The target was holo-[acyl-carrier-protein] synthase from Actinomycetota.

Target sequence: MKVGIDLIEIARVQRVLSRHASFRERVFTDAERTYCDSRRNPAQHYAARFAGKEAIGKALGCGAEWRWREIEIAGRPKPGVRLSGWTQAWGERVGAGQIDLSMTHSRELAAAIAIVADKP

Starting nanobody, numbered sequentially along the chain: QVQLVESGGGLVQPGGSLRLSCAASGIISEDMMVGWYRQAPGKQRELVARSYLMLLIKYADSVKGRFTISRDNDKSTVYLQMNSLKPEDTAVYYCNILGLDDSNRREYSSWGQGTQVTVSS

Here is the predicted structure of the unmutated complex.
């Protein structure tokens, strides 16, 4: 069993979202952007998903840098995690089983914890 | 291709401080990811700190609260301020600059020779 945790300031993500349009496209999938942009406070939902991707990358032992889109956090009512591309192959190589993710936020911070089970 | 020269390393006692510099031969823009890495003998190179867009800054858990990455785009220079140094921080430190584009990550710089940091009592 592996664990990853991450914490990020929502205001920093909000500033990046407002100043750098490419951030939204480079880091988030179409589904993630559609969901986050539909929320009353998109920045906190983007921040939570960014923290989620970082936490999952830590738990997998590969990081998420430049591969954030390969870690998709989508679905309802509780978002699931879908790996793709190189990150999916790495997960298979390291024997990663089910990935469970929990996200939360306050007014100032977004946090995520990821648990990666071992394959049976 | 951008050339990088790391400097500012040296011998320091535990608890001491050093400021590393990374001079780039070309322009550094805000949408480039800048990072500091280190490699101790017999170990793999590991990420120490990275900064994307000057606002999204991450540190290795072992250096949080002690190290600070920054940059001065006017001087094309990236910095790593290292405080409260420990013997386990002993390594060769490298910087790197990576670009971001819609198709793939681009490396805008080569790895330099690095700068040695030695922390011993």
């Amino acid at each position: 069993m592996k664990v990853g945790i991450d914490l990020i300031e929502i205001a920093r993500v909000q500033r990046v979202l407002s100043r750098h349009a490419s951030f939204r496209e480079r880091v988030f999938t179409d589904a993630e952007r559609t969901y986050c942009d539909s929320r009353r406070n998109p920045a906190q939902h983007y921040a939570a998903r960014f923290a989620g991707k970082e936490a999952i990358g830590k738990a997998l032992g590969c990081g998420a840098e430049w591969r954030w889109r390969e870690i998709e956090i989508a679905g309802r009512p509780k978002p699931g995690v879908r790996l793709s591309g190189w990150t999916q192959a790495w997960g298979e190589r390291v024997g990663a089983g089910q990935i469970d993710l929990s996200m939360t936020h306050s007014r100032e911070l977004a946090a995520a914890i990821a648990i990666v089970a071992d394959k049976p | 291709q951008v050339q990088l020269v790391e400097s500012g390393g040296g011998l320091v006692q535990p608890g001491g401080s050093l400021r590393l510099s990374c001079a780039a031969s070309g322009i550094i823009s805000e949408d480039m990811m800048v990072g500091w890495y280190r490699q101790a003998p017999g170990k793999q190179r590991e990420l120490v700190a990275r900064s994307y867009l000057m606002l999204l800054i991450k540190y290795a858990d072992s250096v949080k609260g002690r190290f600070t990455i920054s940059r001065d785009n006017d001087k094309s220079t990236v910095y790593l301020q290292m405080n409260s140094l420990k013997p386990e921080d002993t390594a060769v430190y490298y910087c790197n600059i990576l670009g971001l584009d819609d198709s793939n990550r681009r490396e805008y710089s080569s790895w330099g020779q690095g700068t040695q940091v030695t922390v011993s009592s």

All structures and all shifts in binding described here came from computation, not from experiment.

Y52G+R105G was predicted to impair binding severely. In the starting nanobody, the first reference, Y52 of CDR2 lay against target F23, while R105 of CDR3 had no stable partner. The new design could not be placed with confidence. Losing the ring beside F23 may have mattered, but the two changes were not separated.

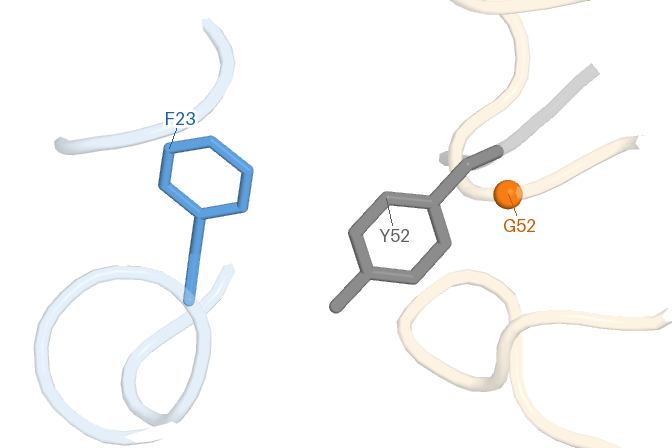
Y52G beside target F23, with the old side chain in gray, the new residue in orange and the target in blue. In every panel, a dashed line is a polar contact in that particular model; the discussion ignores those that don't recur across predictions.

Y52Q+L100V was expected to reduce affinity. Glutamine put a polar amide where the ring had met target F23, and valine shortened a CDR3 side chain that had rested on target R26 and W66. Both could have cost nonpolar contact, although no reliable pose emerged to show it.

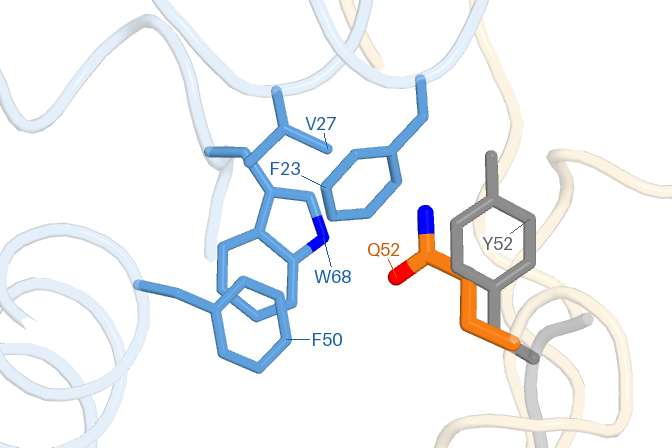
Y52Q with target F23, V27, F50 and W68.

For Y52R+G99F, a large loss of affinity was expected. Arginine brought a charge to the site facing target F23, and phenylalanine added bulk where a CDR3 glycine had only grazed target W66. With the pose again uncertain, neither change could be singled out.

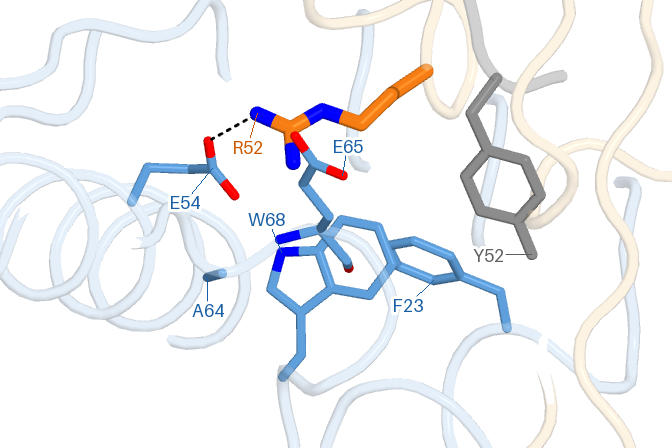
Y52R with target F23, E54, A64, E65 and W68.

L53R+L56V+I57N, all in CDR2, was predicted to impair binding greatly. Binder L53 had covered target H20 and F23, L56 had covered V16 and F23, and I57 had brushed R12. No dependable complex was obtained, but making this stretch less hydrophobic plausibly weakened its hold on the target's helices.

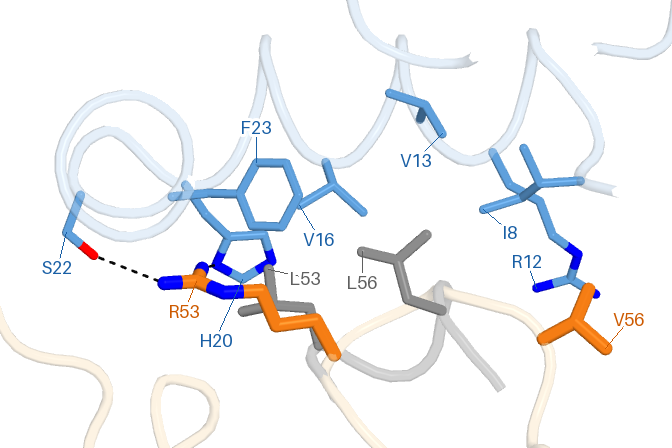
L53R and L56V with target I8, R12, V13, V16, H20, S22 and F23.

M33E+G99T+D102S was expected to lower affinity. In CDR1, M33 had sat against target E65, W66 and W68, whereas binder G99 and D102 made little or no contact. A carboxylate may have been ill suited to a site lined by glutamate and tryptophan, though the pose was too uncertain to check.

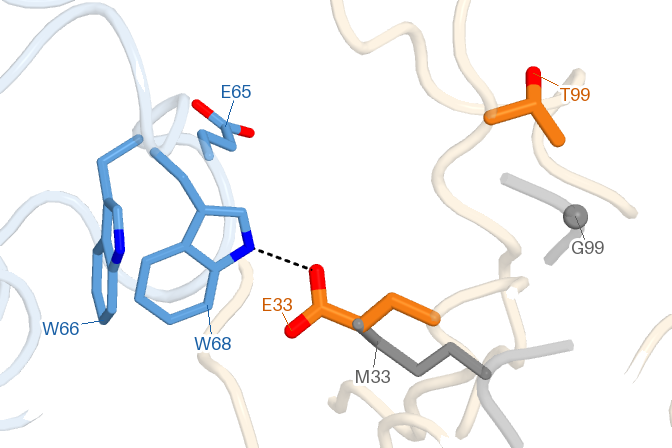
M33E and G99T with target E65, W66 and W68.

A severe impairment of binding was predicted for R50D+I57E. Binder R50, in CDR2, had formed salt bridges with target E54 and E65, while I57 lay at the margin near R12. The design had no trustworthy pose. Reversing the charge opposite those glutamates probably turned attraction into repulsion.

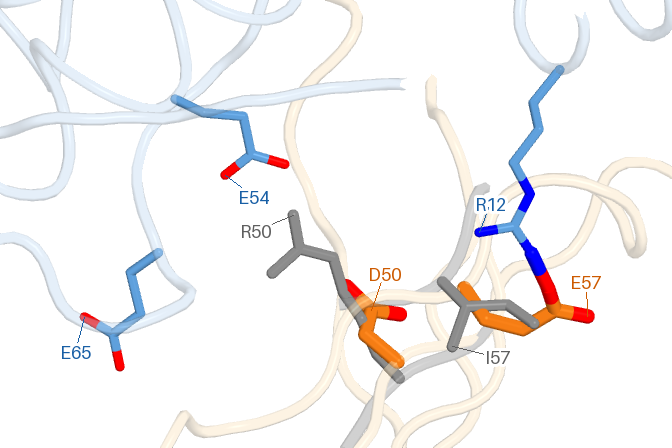
R50D and I57E with target R12, E54 and E65.

L98R+S109F, both in CDR3, was predicted to improve binding and became the reference. L98 had simply leaned on target W66. Arginine donated hydrogen bonds to the backbone of target A64 and W66, while its own backbone bonded to R26. F109 lay against target E65 and R67, where serine had made no lasting contact.

The pose also shifted. Binder Y37, Y52 and L56 reached target A64, V27 and F50, respectively, while binder M33 left W66 and R50 left E65. The gain may have come from either new side chain or from this reseating.

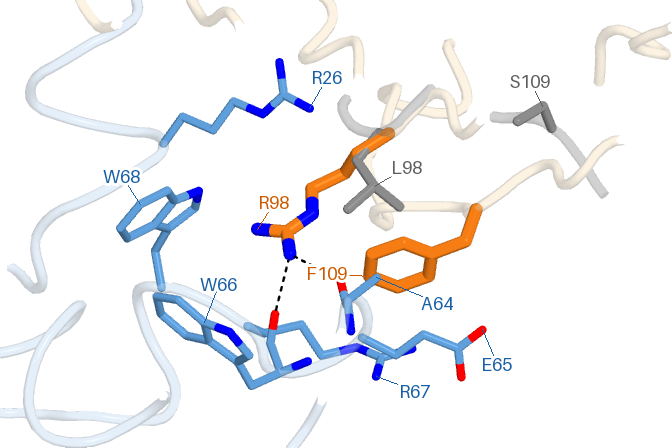
L98R and S109F, with the old binder laid onto the new pose, near target R26, A64, E65, W66, R67 and W68.

D31G+R50K+E107L was expected to reduce affinity sharply. In the reference, the backbone of binder D31 bonded to target R26, binder E107 formed a salt bridge with that same arginine, and binder R50 paired with target E54. Lysine kept the positive charge but had less reach, and leucine could not form a salt bridge. Without a credible pose, the loss could not be apportioned.

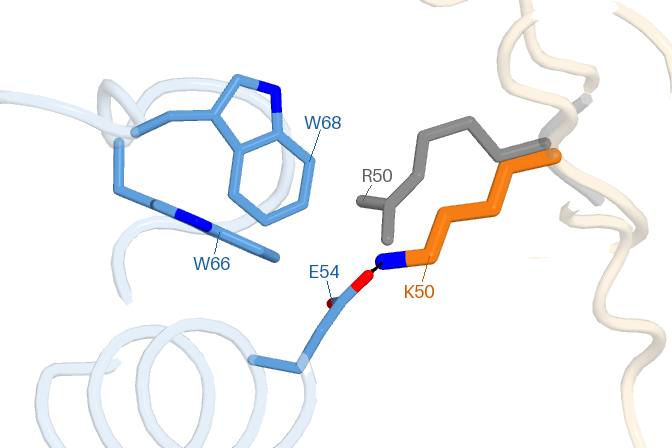
R50K with target E54, W66 and W68.

L53W+K58G+F109L was predicted to impair binding. W53 kept the leucine's contacts with target V16, H20 and F23 and added V27. However, glycine gave up binder K58's salt bridge to target D6 and its hydrogen bond to the L7 backbone. L109 retained target E65 but not R67, and binder W111 lost its bond to E65. These losses seemed to outweigh any extra packing.

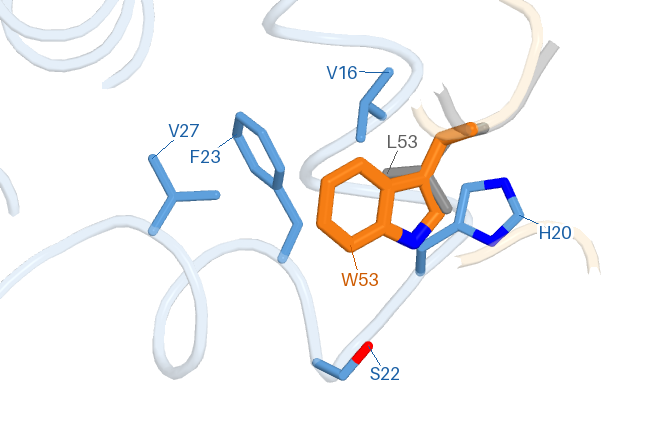
L53W with target V16, H20, S22, F23 and V27.

With L56W+G99R+L100F, affinity was expected to fall steeply. Binder L56 had nestled among target R12, V16, F23 and F50; tryptophan kept the phenylalanines and reached I8, but lost R12 and V16. R99 only skimmed target W66, while F100 settled on R26 and W66. Binder Y52, K58 and F109 also shed contacts, suggesting that the added bulk disturbed the wider fit.

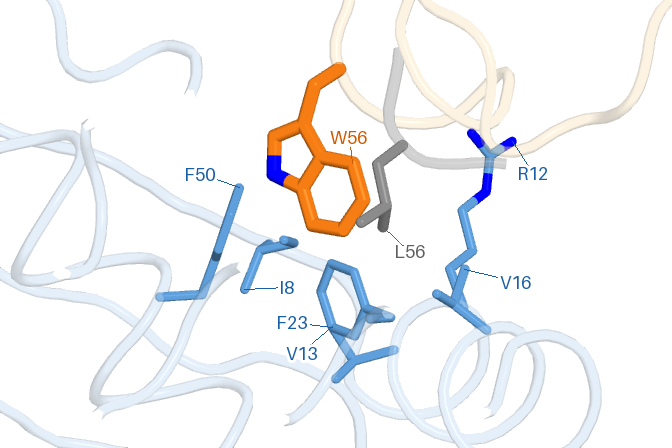
L56W with target I8, R12, V13, V16, F23 and F50.

L100W alone was expected to enhance affinity, and it joined the reference. Leucine had hardly reached target R26, whereas tryptophan packed against it. A broad indole ring suits the flat, charged end of arginine, which may explain the gain. Nearby, binder D31 exchanged its backbone bond to R26 for a salt bridge, and binder E107 gained a hydrogen bond to the backbone of target W68.

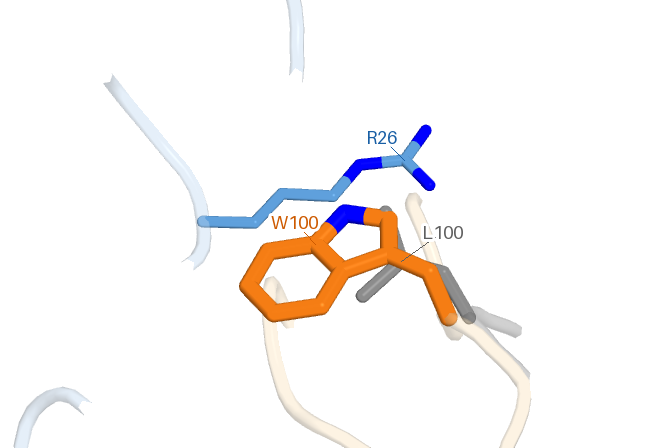
L100W with target R26.

E107V+F109L was predicted to impair binding. Valine still touched target R67 but could not reproduce the glutamate's hydrogen bond to the W68 backbone. L109 lay on target A64 and E65 rather than E65 and R67, and binder W111 again lost its bond to E65. Both side chains had become smaller, which probably loosened CDR3's hold on this loop.

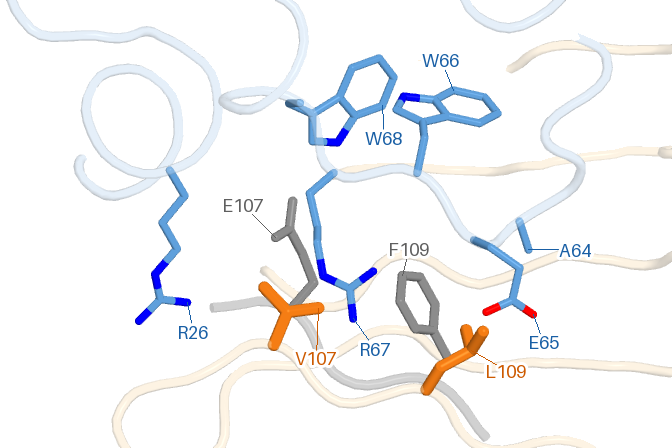
F109L and E107V with target R26, A64, E65, W66, R67 and W68.

Reduced affinity was expected for L53I+F109R. Isoleucine kept target V16 and H20 but lost F23. R109 replaced the ring's packing with a salt bridge to target E65, at the price of lying near the like-charged R67. Binder D31 also lost its salt bridge to target R26, though it regained the backbone bond. The new ion pair apparently did not offset these costs.

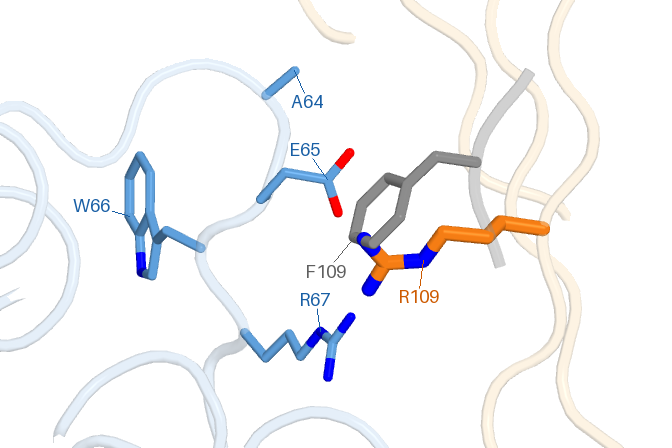
F109R with target A64, E65, W66 and R67.

L56F+F109R was predicted to impair binding. F56 kept the leucine's partners and added target I8 and V13. R109 packed against target E65 and R67, paired with E65 and bonded to the backbone from A64 to W66, while binder R98 lost its bond to A64. The richer contacts did not explain the outcome, although R109 again brought positive charge close to target R67.

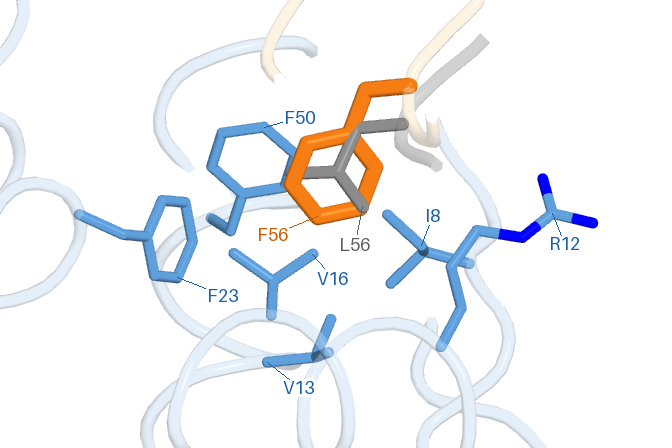
L56F with target I8, R12, V13, V16, F23 and F50.

M33V+Y52L+L53D was expected to enhance affinity and became the new reference. V33 preserved the contact with target W68. L52 kept target F23 and traded V27 for V16, so this position stayed hydrophobic, unlike in the glycine, glutamine and arginine designs. D53 gave up V16 and F23 but formed a salt bridge with target R19 and a hydrogen bond with H20.

Binder D31 gained contacts with target H20 and S22 and swapped its R26 salt bridge for a backbone bond, while binder R98 and E107 each lost a contact. Position 53 appeared to lie at the polar rim of the hydrophobic patch, where an acid could find partners, but no change was tested alone.

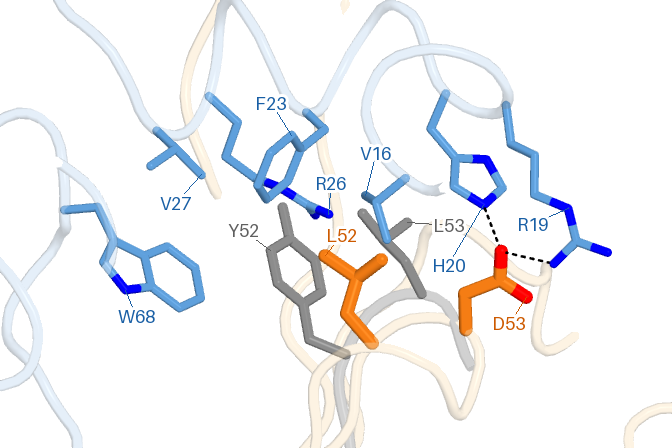
Y52L and L53D with target V16, R19, H20, F23, R26, V27 and W68.

D102S was predicted to leave binding essentially unchanged and was not kept. Neither aspartate nor serine at this CDR3 position held any consistent contact with the target, which fitted the neutral result.

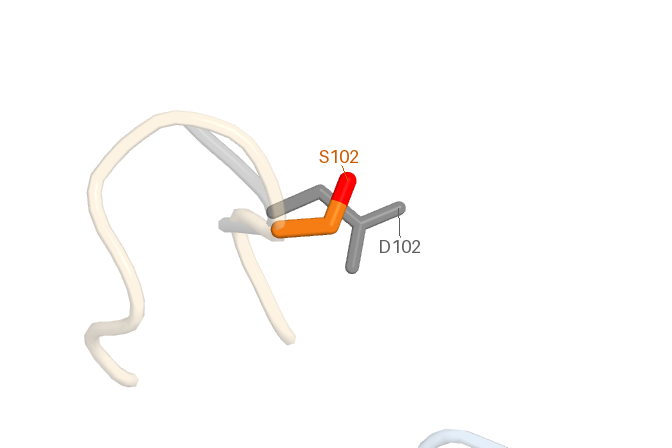
D102S, with no target residue close enough to be drawn.

R98Y was expected to reduce affinity drastically. Tyrosine still rested on target W68 but lost the arginine's hydrogen bond to the W66 backbone. Binder W100 and E107 also lost packing against target S22 and R26, respectively. As a lone change, it suggested that this site needed a long, flexible hydrogen-bond donor more than a ring.

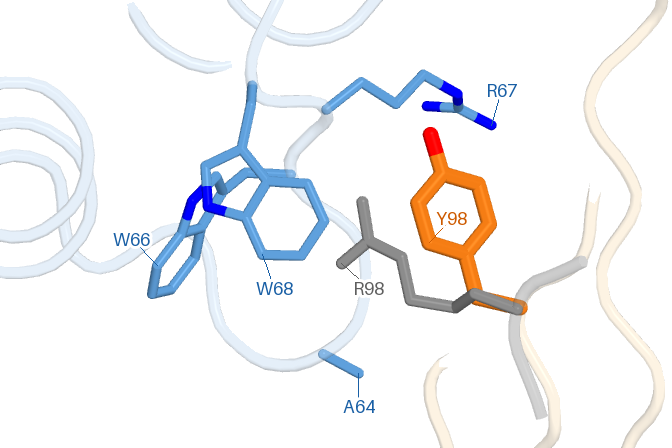
R98Y with target A64, W66, R67 and W68.

The best design carried M33V+Y52L+L53D+L98R+L100W+S109F. It had a confidently modelled interface and was predicted to bind far better than the starting nanobody.

Final sequence: QVQLVESGGGLVQPGGSLRLSCAASGIISEDMVVGWYRQAPGKQRELVARSLDMLLIKYADSVKGRFTISRDNDKSTVYLQMNSLKPEDTAVYYCNIRGWDDSNRREYFSWGQGTQVTVSS

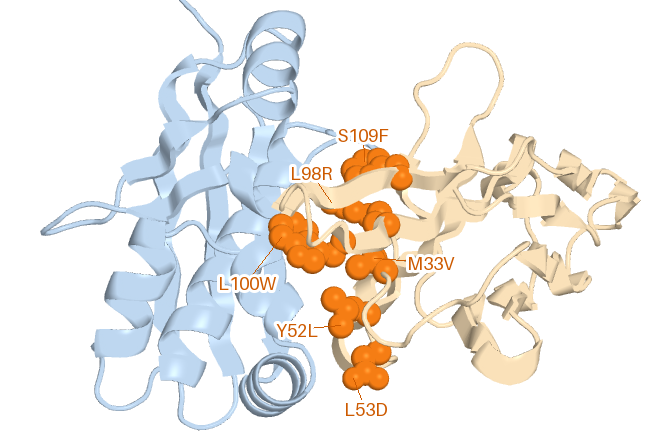
The final complex, with the target in pale blue, the binder in pale orange and side chains that differ from the start as orange spheres.

Overall, the predictions favored a hydrophobic CDR2 core, with binder L52, L55 and L56 covering the patch formed by target V16, F23 and F50. Complementary charges surrounded it: binder R50 against target E54, binder K58 against target D6, and binder D53 against target R19 and H20. A modest nonpolar side chain at binder position 33 sufficed for target W68.

In CDR3, they favored arginine at 98 to bond to the target's W66 backbone, tryptophan at 100 and glutamate at 107 to engage target R26, and phenylalanine at 109 across target E65 and R67. The preferences at 98 and 100 were the clearest, because single changes isolated them; the rest were inferred from combinations.

The predictions argued against tyrosine at 98 and, less certainly, against glycine or polar side chains at 52, replacing R50 or L56, removing the charges at 58 and 107, and leucine or arginine at 109. Extra contacts alone did not ensure better predicted binding, especially when existing hydrogen bonds were lost along the way.